# Substitutions in a nanobody against Diphyllobothriidae thioredoxin

The target is a thioredoxin from the tapeworm family Diphyllobothriidae, a small protein of the kind that reduces disulfide bonds.

Target sequence: MVVLKIASSEEFKEKIATGPSIVDFYATWCGPCKMLAPKLEKLAEDTKNVVFLKVDVDECEDLAQTYEVTAMPTIIGFKDGTYVNRVVGANEDQIKELLKKLTE

The binder is a 119-residue nanobody with three recognition loops, CDR1, CDR2 and CDR3.

Starting sequence: QVKLEESGGGLVQAGRSLRLSCAASEHLFRRAALGWFRQAPGKERESVAVIMASRSITSYADSVKGRFTISRDNAKKTLYLQMNSLKPEDTAVYYCAAYDKETGEWDSWGQGTQVTVSS

The site on the target includes a loop bearing T28, W29 and C30, an acidic stretch around D56, D58 and E61, helical Q65, and a loop from V69 to M72. Numbering is sequential along each chain, without antibody conventions, and substituted positions always belong to the binder.

All structures and binding effects here come from computation, and none has been measured. Each candidate is compared with the parent sequence, the best design up to that point.

## R55L

In CDR2, R55 forms a salt bridge with target E61, hydrogen-bonds to its backbone, and lies against both it and Q65. Predicted affinity improves after R55L, and this candidate becomes the parent sequence.

Leucine gives up the polar bonds but still touches both residues. Covering their hydrocarbon portions may be worth more than an exposed salt bridge, which competes with water.

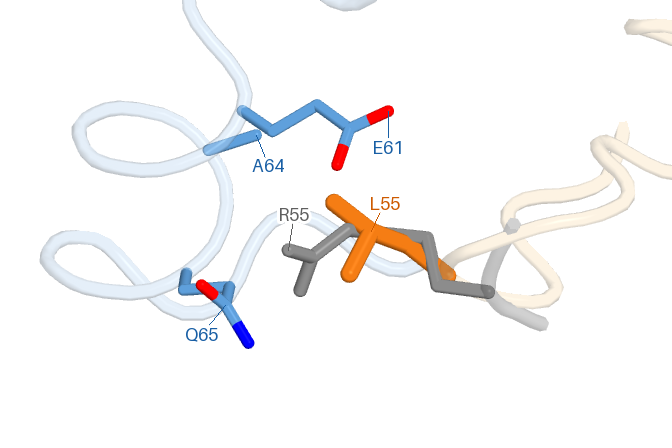
R55L beside target E61, A64 and Q65, with the old side chain gray, the new one orange and target residues blue. Throughout, dashed lines are the polar contacts of just the one model drawn; the description keeps to bonds found in a majority of the models.

## S54G, S56G and Y99L

In CDR2, S54 hydrogen-bonds to target E61 and S56 grazes T70. In CDR3, Y99 rests on target T28 and W29 and hydrogen-bonds to T28. The computed outcome is a large loss of binding, so the parent sequence stays.

G54 loses E61, L99 keeps only W29, and binder L55 leaves Q65. A new bond from binder K65 to the target V88 backbone apparently cannot compensate. The glycines may also loosen CDR2.

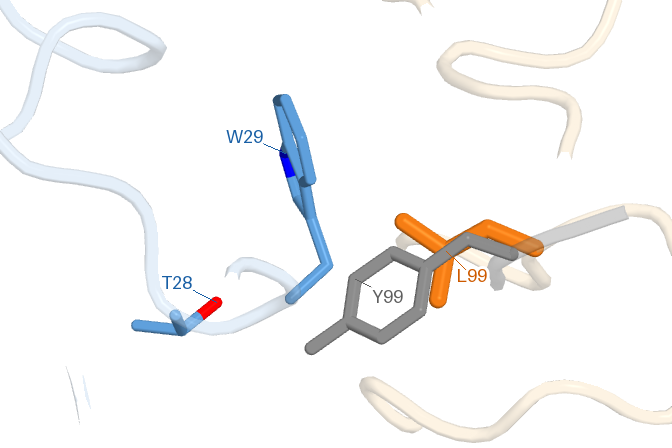
Y99L beside target T28 and W29.

## A33S and L55V

A33, in CDR1, sits against target W29, while L55 covers E61 and Q65. Compared with the parent sequence, this candidate shows a steep drop in predicted affinity and is discarded.

Both new side chains only brush the target, and binder Y99 stops packing against T28. Valine is probably too short, and serine may be too polar beside the tryptophan ring.

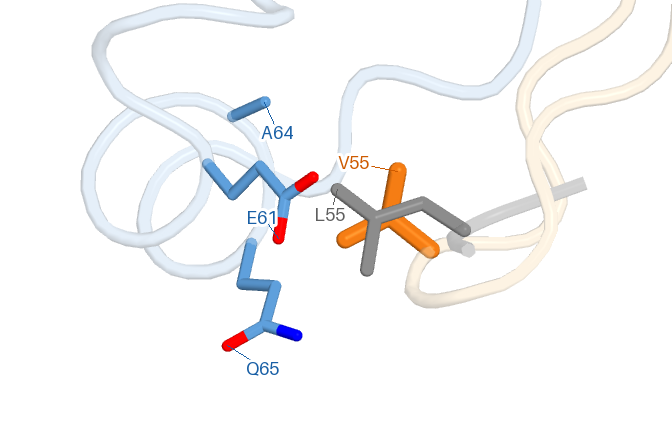
L55V beside target E61, A64 and Q65.

## G104E and W106F

In CDR3, G104 has no lasting contact and W106 leans on target W29. The calculation suggests better binding, and both substitutions enter the parent sequence.

E104 reaches target T28, and F106 keeps W29. Binder K101 gains a hydrogen bond to T28, and binder S59 meets C30. Fuller enclosure of this target loop plausibly helps, though neither substitution can be credited alone.

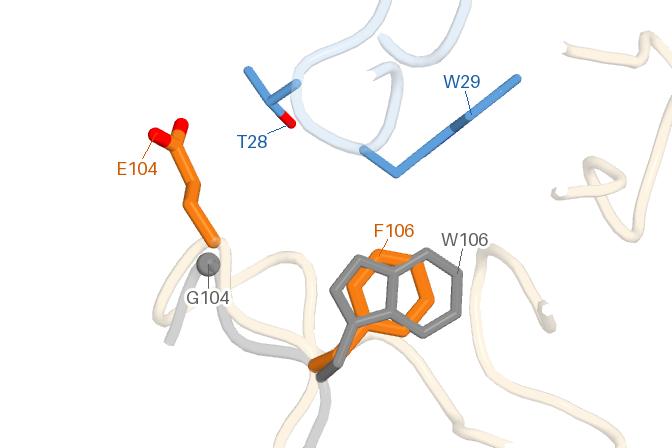
W106F and G104E beside target T28 and W29.

## V50P

V50, in CDR2, touches target W29. Modelled affinity is reduced after V50P, so valine stays.

Proline still touches W29, and binder S59 even gains a hydrogen bond to the target M72 backbone. The contacts do not explain the loss, though proline may strain the binder's backbone.

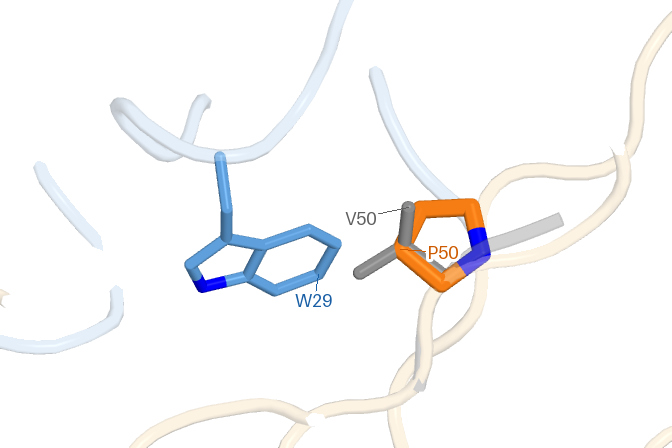
V50P beside target W29.

## I57L and T58K

Binder I57 nestles among target V57 and V69 through M72, while binder T58 pairs its backbone with T70 and M72. The predicted outcome is a loss of binding, and neither substitution is kept.

L57 loses A71, and K58 retains its backbone bond only with M72. Isoleucine and threonine both branch close to the backbone, which may favor the extended shape this pairing needs.

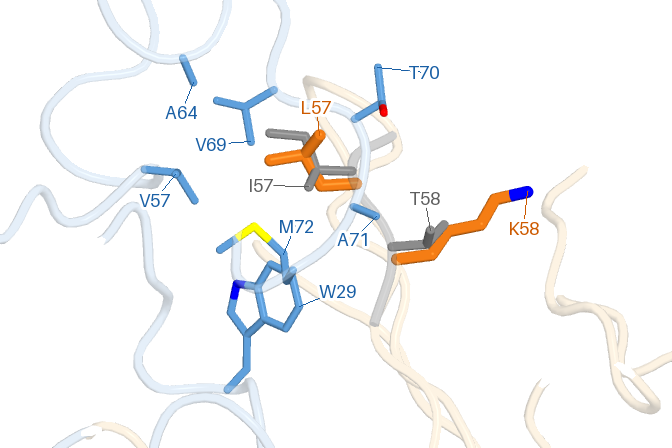
I57L and T58K beside target W29, V57, A64 and V69 through M72.

## V50L and S54Y

V50 contacts target W29, and S54 hydrogen-bonds to E61. Relative to the parent sequence, this candidate has much lower computed affinity and is set aside.

L50 still meets W29, but Y54 loses the bond and hardly reaches E61. That lost bond, or crowding by the larger side chains, could be responsible.

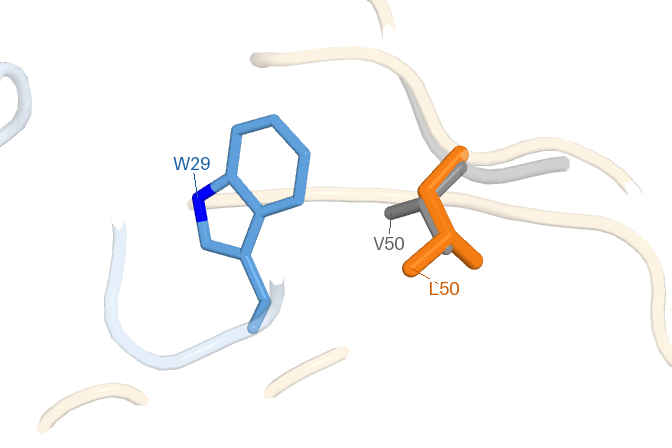
V50L beside target W29.

## Y99L and K101R

Y99 engages target T28 and W29. Nearby in CDR3, K101 hydrogen-bonds to T28 and forms a salt bridge with D56. Modelling suggests far poorer binding, so both original residues remain.

L99 touches only W29, R101 finds no steady partner, and binder F106 leaves W29. New hydrogen bonds elsewhere seem insufficient. Keeping a positive charge does not guarantee keeping a salt bridge.

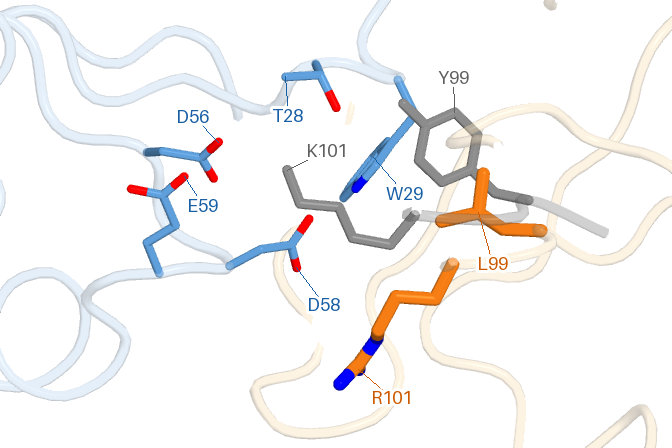
K101R and Y99L beside target T28, W29, D56, D58 and E59.

## M52R, L55Y and T58I

M52, in CDR2, spans target W29, V57, D58 and E61. L55 covers E61 and Q65, and T58 pairs with the target backbone. Predicted affinity falls after these substitutions, and they are dropped.

R52 forms salt bridges with target D58 and E61, Y55 extends to A64 and V69, and I58 preserves the pairing. However, R52 loses target V57, and binder K101 loses its bonds to T28 and D56. Gains in CDR2 may come at the expense of CDR3.

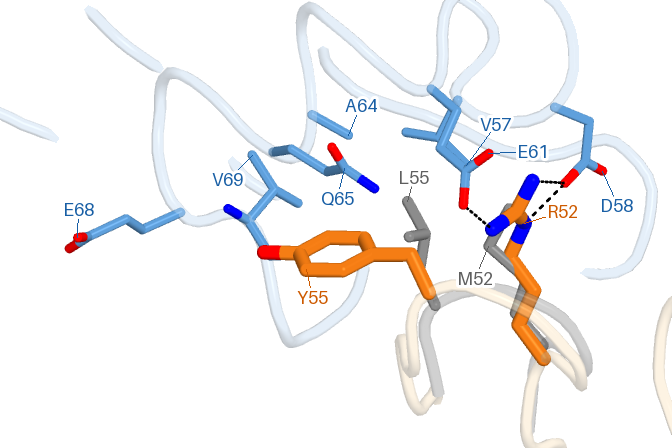
M52R and L55Y beside target V57, D58, E61, A64, Q65, E68 and V69.

## I57S and Y99L

I57 fills the patch formed by target V57 and V69 through M72, while Y99 holds T28 and W29. The modelled outcome is a severe loss of binding, and the parent sequence stands.

No reliable bound arrangement emerges, so new contacts cannot be assigned. Shrinking side chains at both patches together probably removes too much packing.

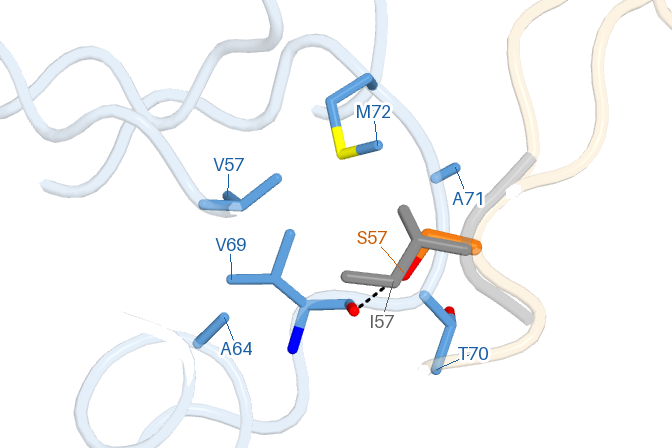
I57S with target V57, A64 and V69 through M72.

## S54F, S56L and Y99F

S54 hydrogen-bonds to target E61, S56 skims T70, and Y99 uses its hydroxyl to bond with T28. Against the parent sequence, this candidate shows a loss of predicted affinity and is not retained.

F54 merely rests on E61, L56 still only skims T70, and F99 keeps its ring against T28 and W29. Hydrogen bonds disappear at both 54 and 99, so this candidate cannot show which matters.

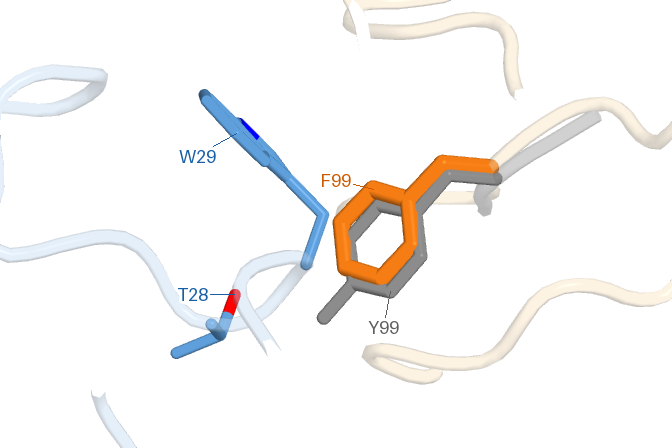
Y99F beside target T28 and W29.

## M52Q, S54T and E104L

M52 spans target W29, V57, D58 and E61, S54 bonds to E61, and E104 touches T28. The calculation suggests essentially unchanged binding, and the parent sequence is kept.

Q52 retains W29 and hydrogen-bonds to target D58 and E61. T54 preserves the E61 bond, and L104 still touches T28. Polar bonds may offset the packing lost at 52.

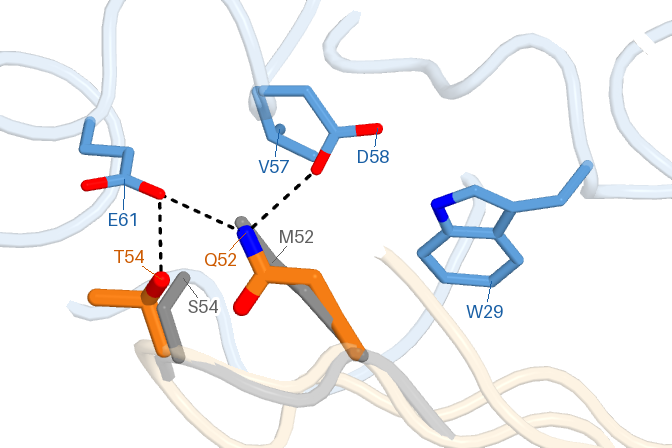
M52Q and S54T beside target W29, V57, D58 and E61.

## S54N, L55D and T58S

S54 and L55 both meet target E61, L55 also covers Q65, and T58 pairs with T70 and M72. Computed affinity is sharply reduced after these substitutions, and none is carried forward.

S58 maintains the pairing, but N54 scarcely touches E61 and D55 has no steady contact. Binder I57 also trades A71 for W29. Aspartate probably suffers from repulsion by E61 as well as lost packing.

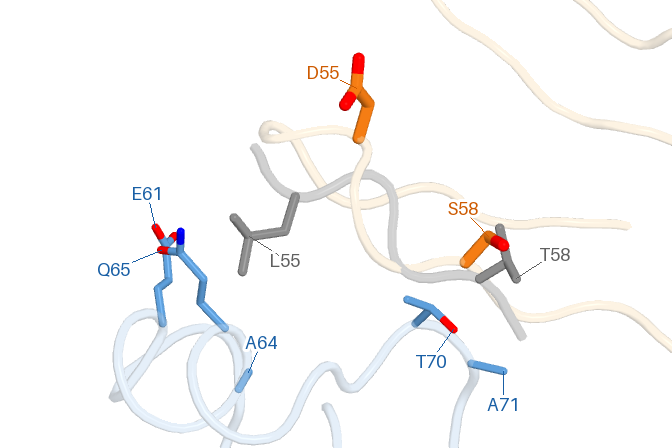
T58S and L55D beside target E61, A64, Q65, T70 and A71.

## A32V, S54K and Y99F

A32, in CDR1, has no stable contact. S54 hydrogen-bonds to target E61, and Y99 bonds to T28 while lying against it and W29. The predicted outcome is a gain in binding, and all three substitutions join the parent sequence.

V32 reaches target D58, K54 packs against E61 and forms a salt bridge with it, and F99 preserves the ring contacts. The tyrosine hydroxyl is dispensable in this combination. Added packing and complementary charge plausibly supply the gain.

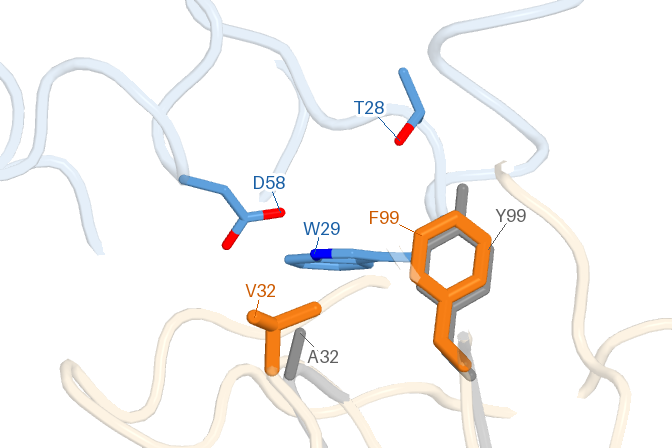
Y99F and A32V beside target T28, W29 and D58.

## M52G

M52 links target W29 with V57, D58 and E61. Compared with the parent sequence, the glycine candidate has lower modelled affinity, so methionine stays.

G52 only grazes W29, and binder S59 also loses that ring. Removing the side chain probably leaves a gap in the middle of the interface.

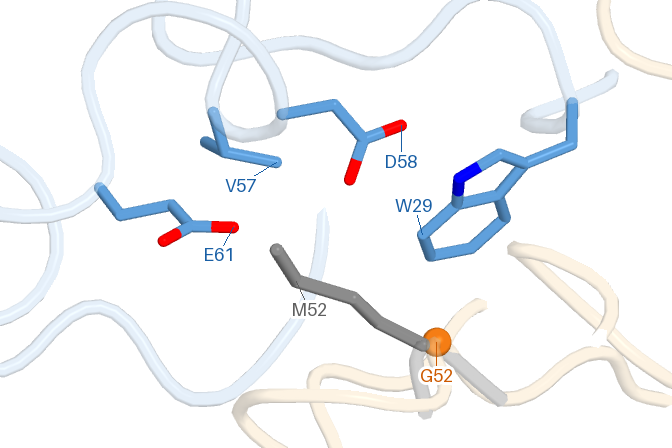
M52G beside target W29, V57, D58 and E61.

## M52L

The same methionine, lying across target W29, V57, D58 and E61, now becomes leucine. Modelling suggests much poorer binding, and methionine again stays.

L52 touches only W29, while binder S59 loses both W29 and C30. Since leucine fares worse than glycine, its branch may displace neighbors. Methionine and the tolerated glutamine are both slender and flexible, so shape seems to matter more than hydrophobicity.

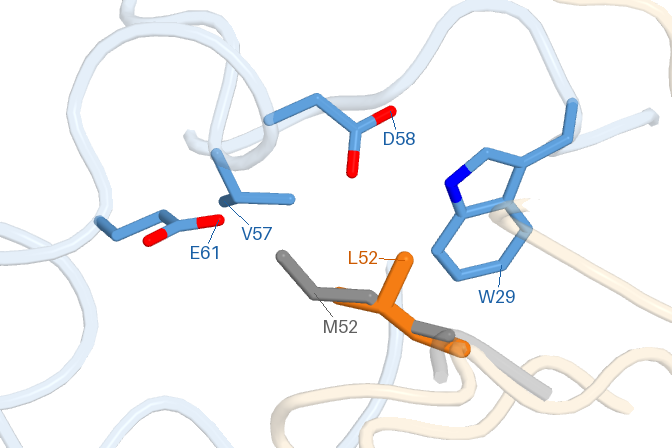
M52L beside target W29, V57, D58 and E61.

## V32M, F99W and K101Q

V32 touches target D58, F99 rests on T28 and W29, and K101 bonds to T28 and D56. Predicted affinity is reduced after these substitutions, so they are not adopted.

M32 and W99 keep their partners, but Q101 has none. Binder S59 also leaves W29, and binder E104 leaves T28. The missing salt bridge is a likely cost, although the bulkier ring could contribute.

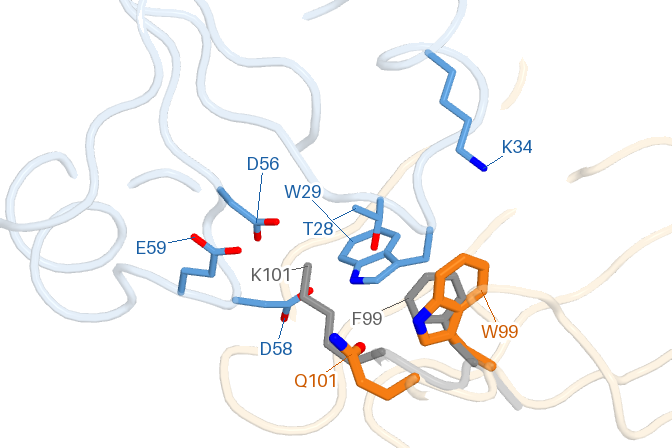
F99W and K101Q beside target T28, W29, K34, D56, D58 and E59.

## A33Q, S59N and F106Q

A33, S59 and F106 all border target W29, and S59, in CDR2, also touches C30. The computed outcome is a large loss of binding, leaving the parent sequence in place.

The candidate cannot be placed on the target with confidence. Polar amides may suit the tryptophan's surroundings poorly, and those at 33 and 59 may also crowd it.

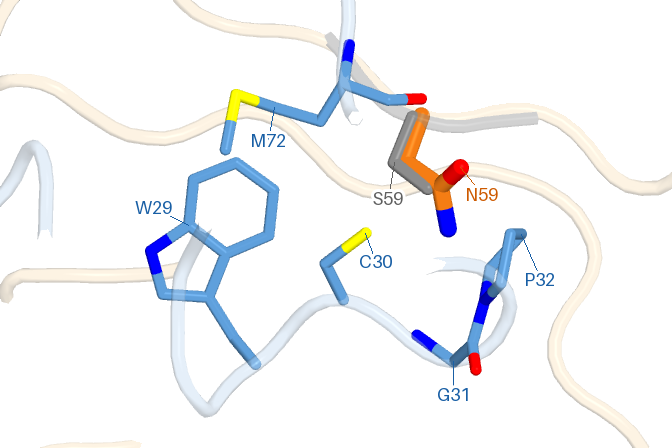
S59N laid onto the parent's pose, beside target W29, C30, G31, P32 and M72.

## L55R and E104L

L55 covers target E61 and Q65, and E104 touches T28. Relative to the parent sequence, this candidate shows a large loss of predicted affinity and is discarded.

R55 touches only Q65 and does not recover its original salt bridge, perhaps because binder K54 now pairs with E61. L104 keeps T28, but binder K101 loses T28 and D56, and binder S59 loses W29. The loss fits the earlier preference for L55, though E104L may share responsibility.

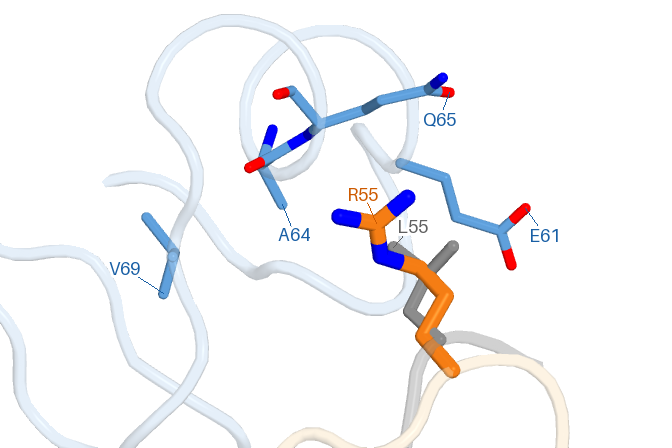
L55R beside target E61, A64, Q65 and V69.

## The resulting design

The best design carries A32V, S54K, R55L, Y99F, G104E and W106F. It is predicted to bind far better than the starting nanobody, with a confidently modelled interface.

Final sequence: QVKLEESGGGLVQAGRSLRLSCAASEHLFRRVALGWFRQAPGKERESVAVIMAKLSITSYADSVKGRFTISRDNAKKTLYLQMNSLKPEDTAVYYCAAFDKETEEFDSWGQGTQVTVSS

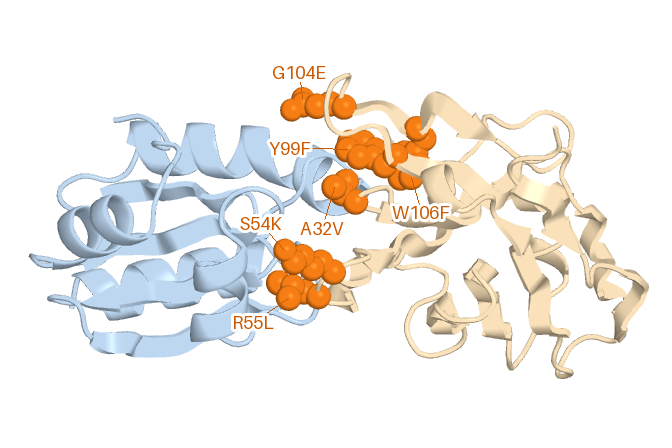
The final complex, with the target pale blue, the binder pale orange and the changed side chains as orange spheres.

## What this target wants

The predictions favor a close enclosure of target W29: compact residues at binder 33, 50 and 59, aromatic rings at 99 and 106, and a long, slender side chain at 52. Methionine at 52 also reaches the acidic stretch, and glutamine is tolerated in combination.

Around the acidic residues, they favor well-placed lysines, with binder K54 meeting target E61 and binder K101 meeting D56. Binder L55 adds nonpolar cover over E61 and Q65, V32 touches target D58, and E104 borders T28. Along target V69 through M72, they favor isoleucine at binder 57 and intact backbone pairing at 58.

The clearest substitutions to avoid, because they were tested alone, are proline at 50, glycine or leucine at 52, and arginine in place of leucine at 55. Combined candidates also argue against aromatics at 54, short or acidic residues at 55, leucine at 99, replacing K101, and polar amides at 33, 59 and 106.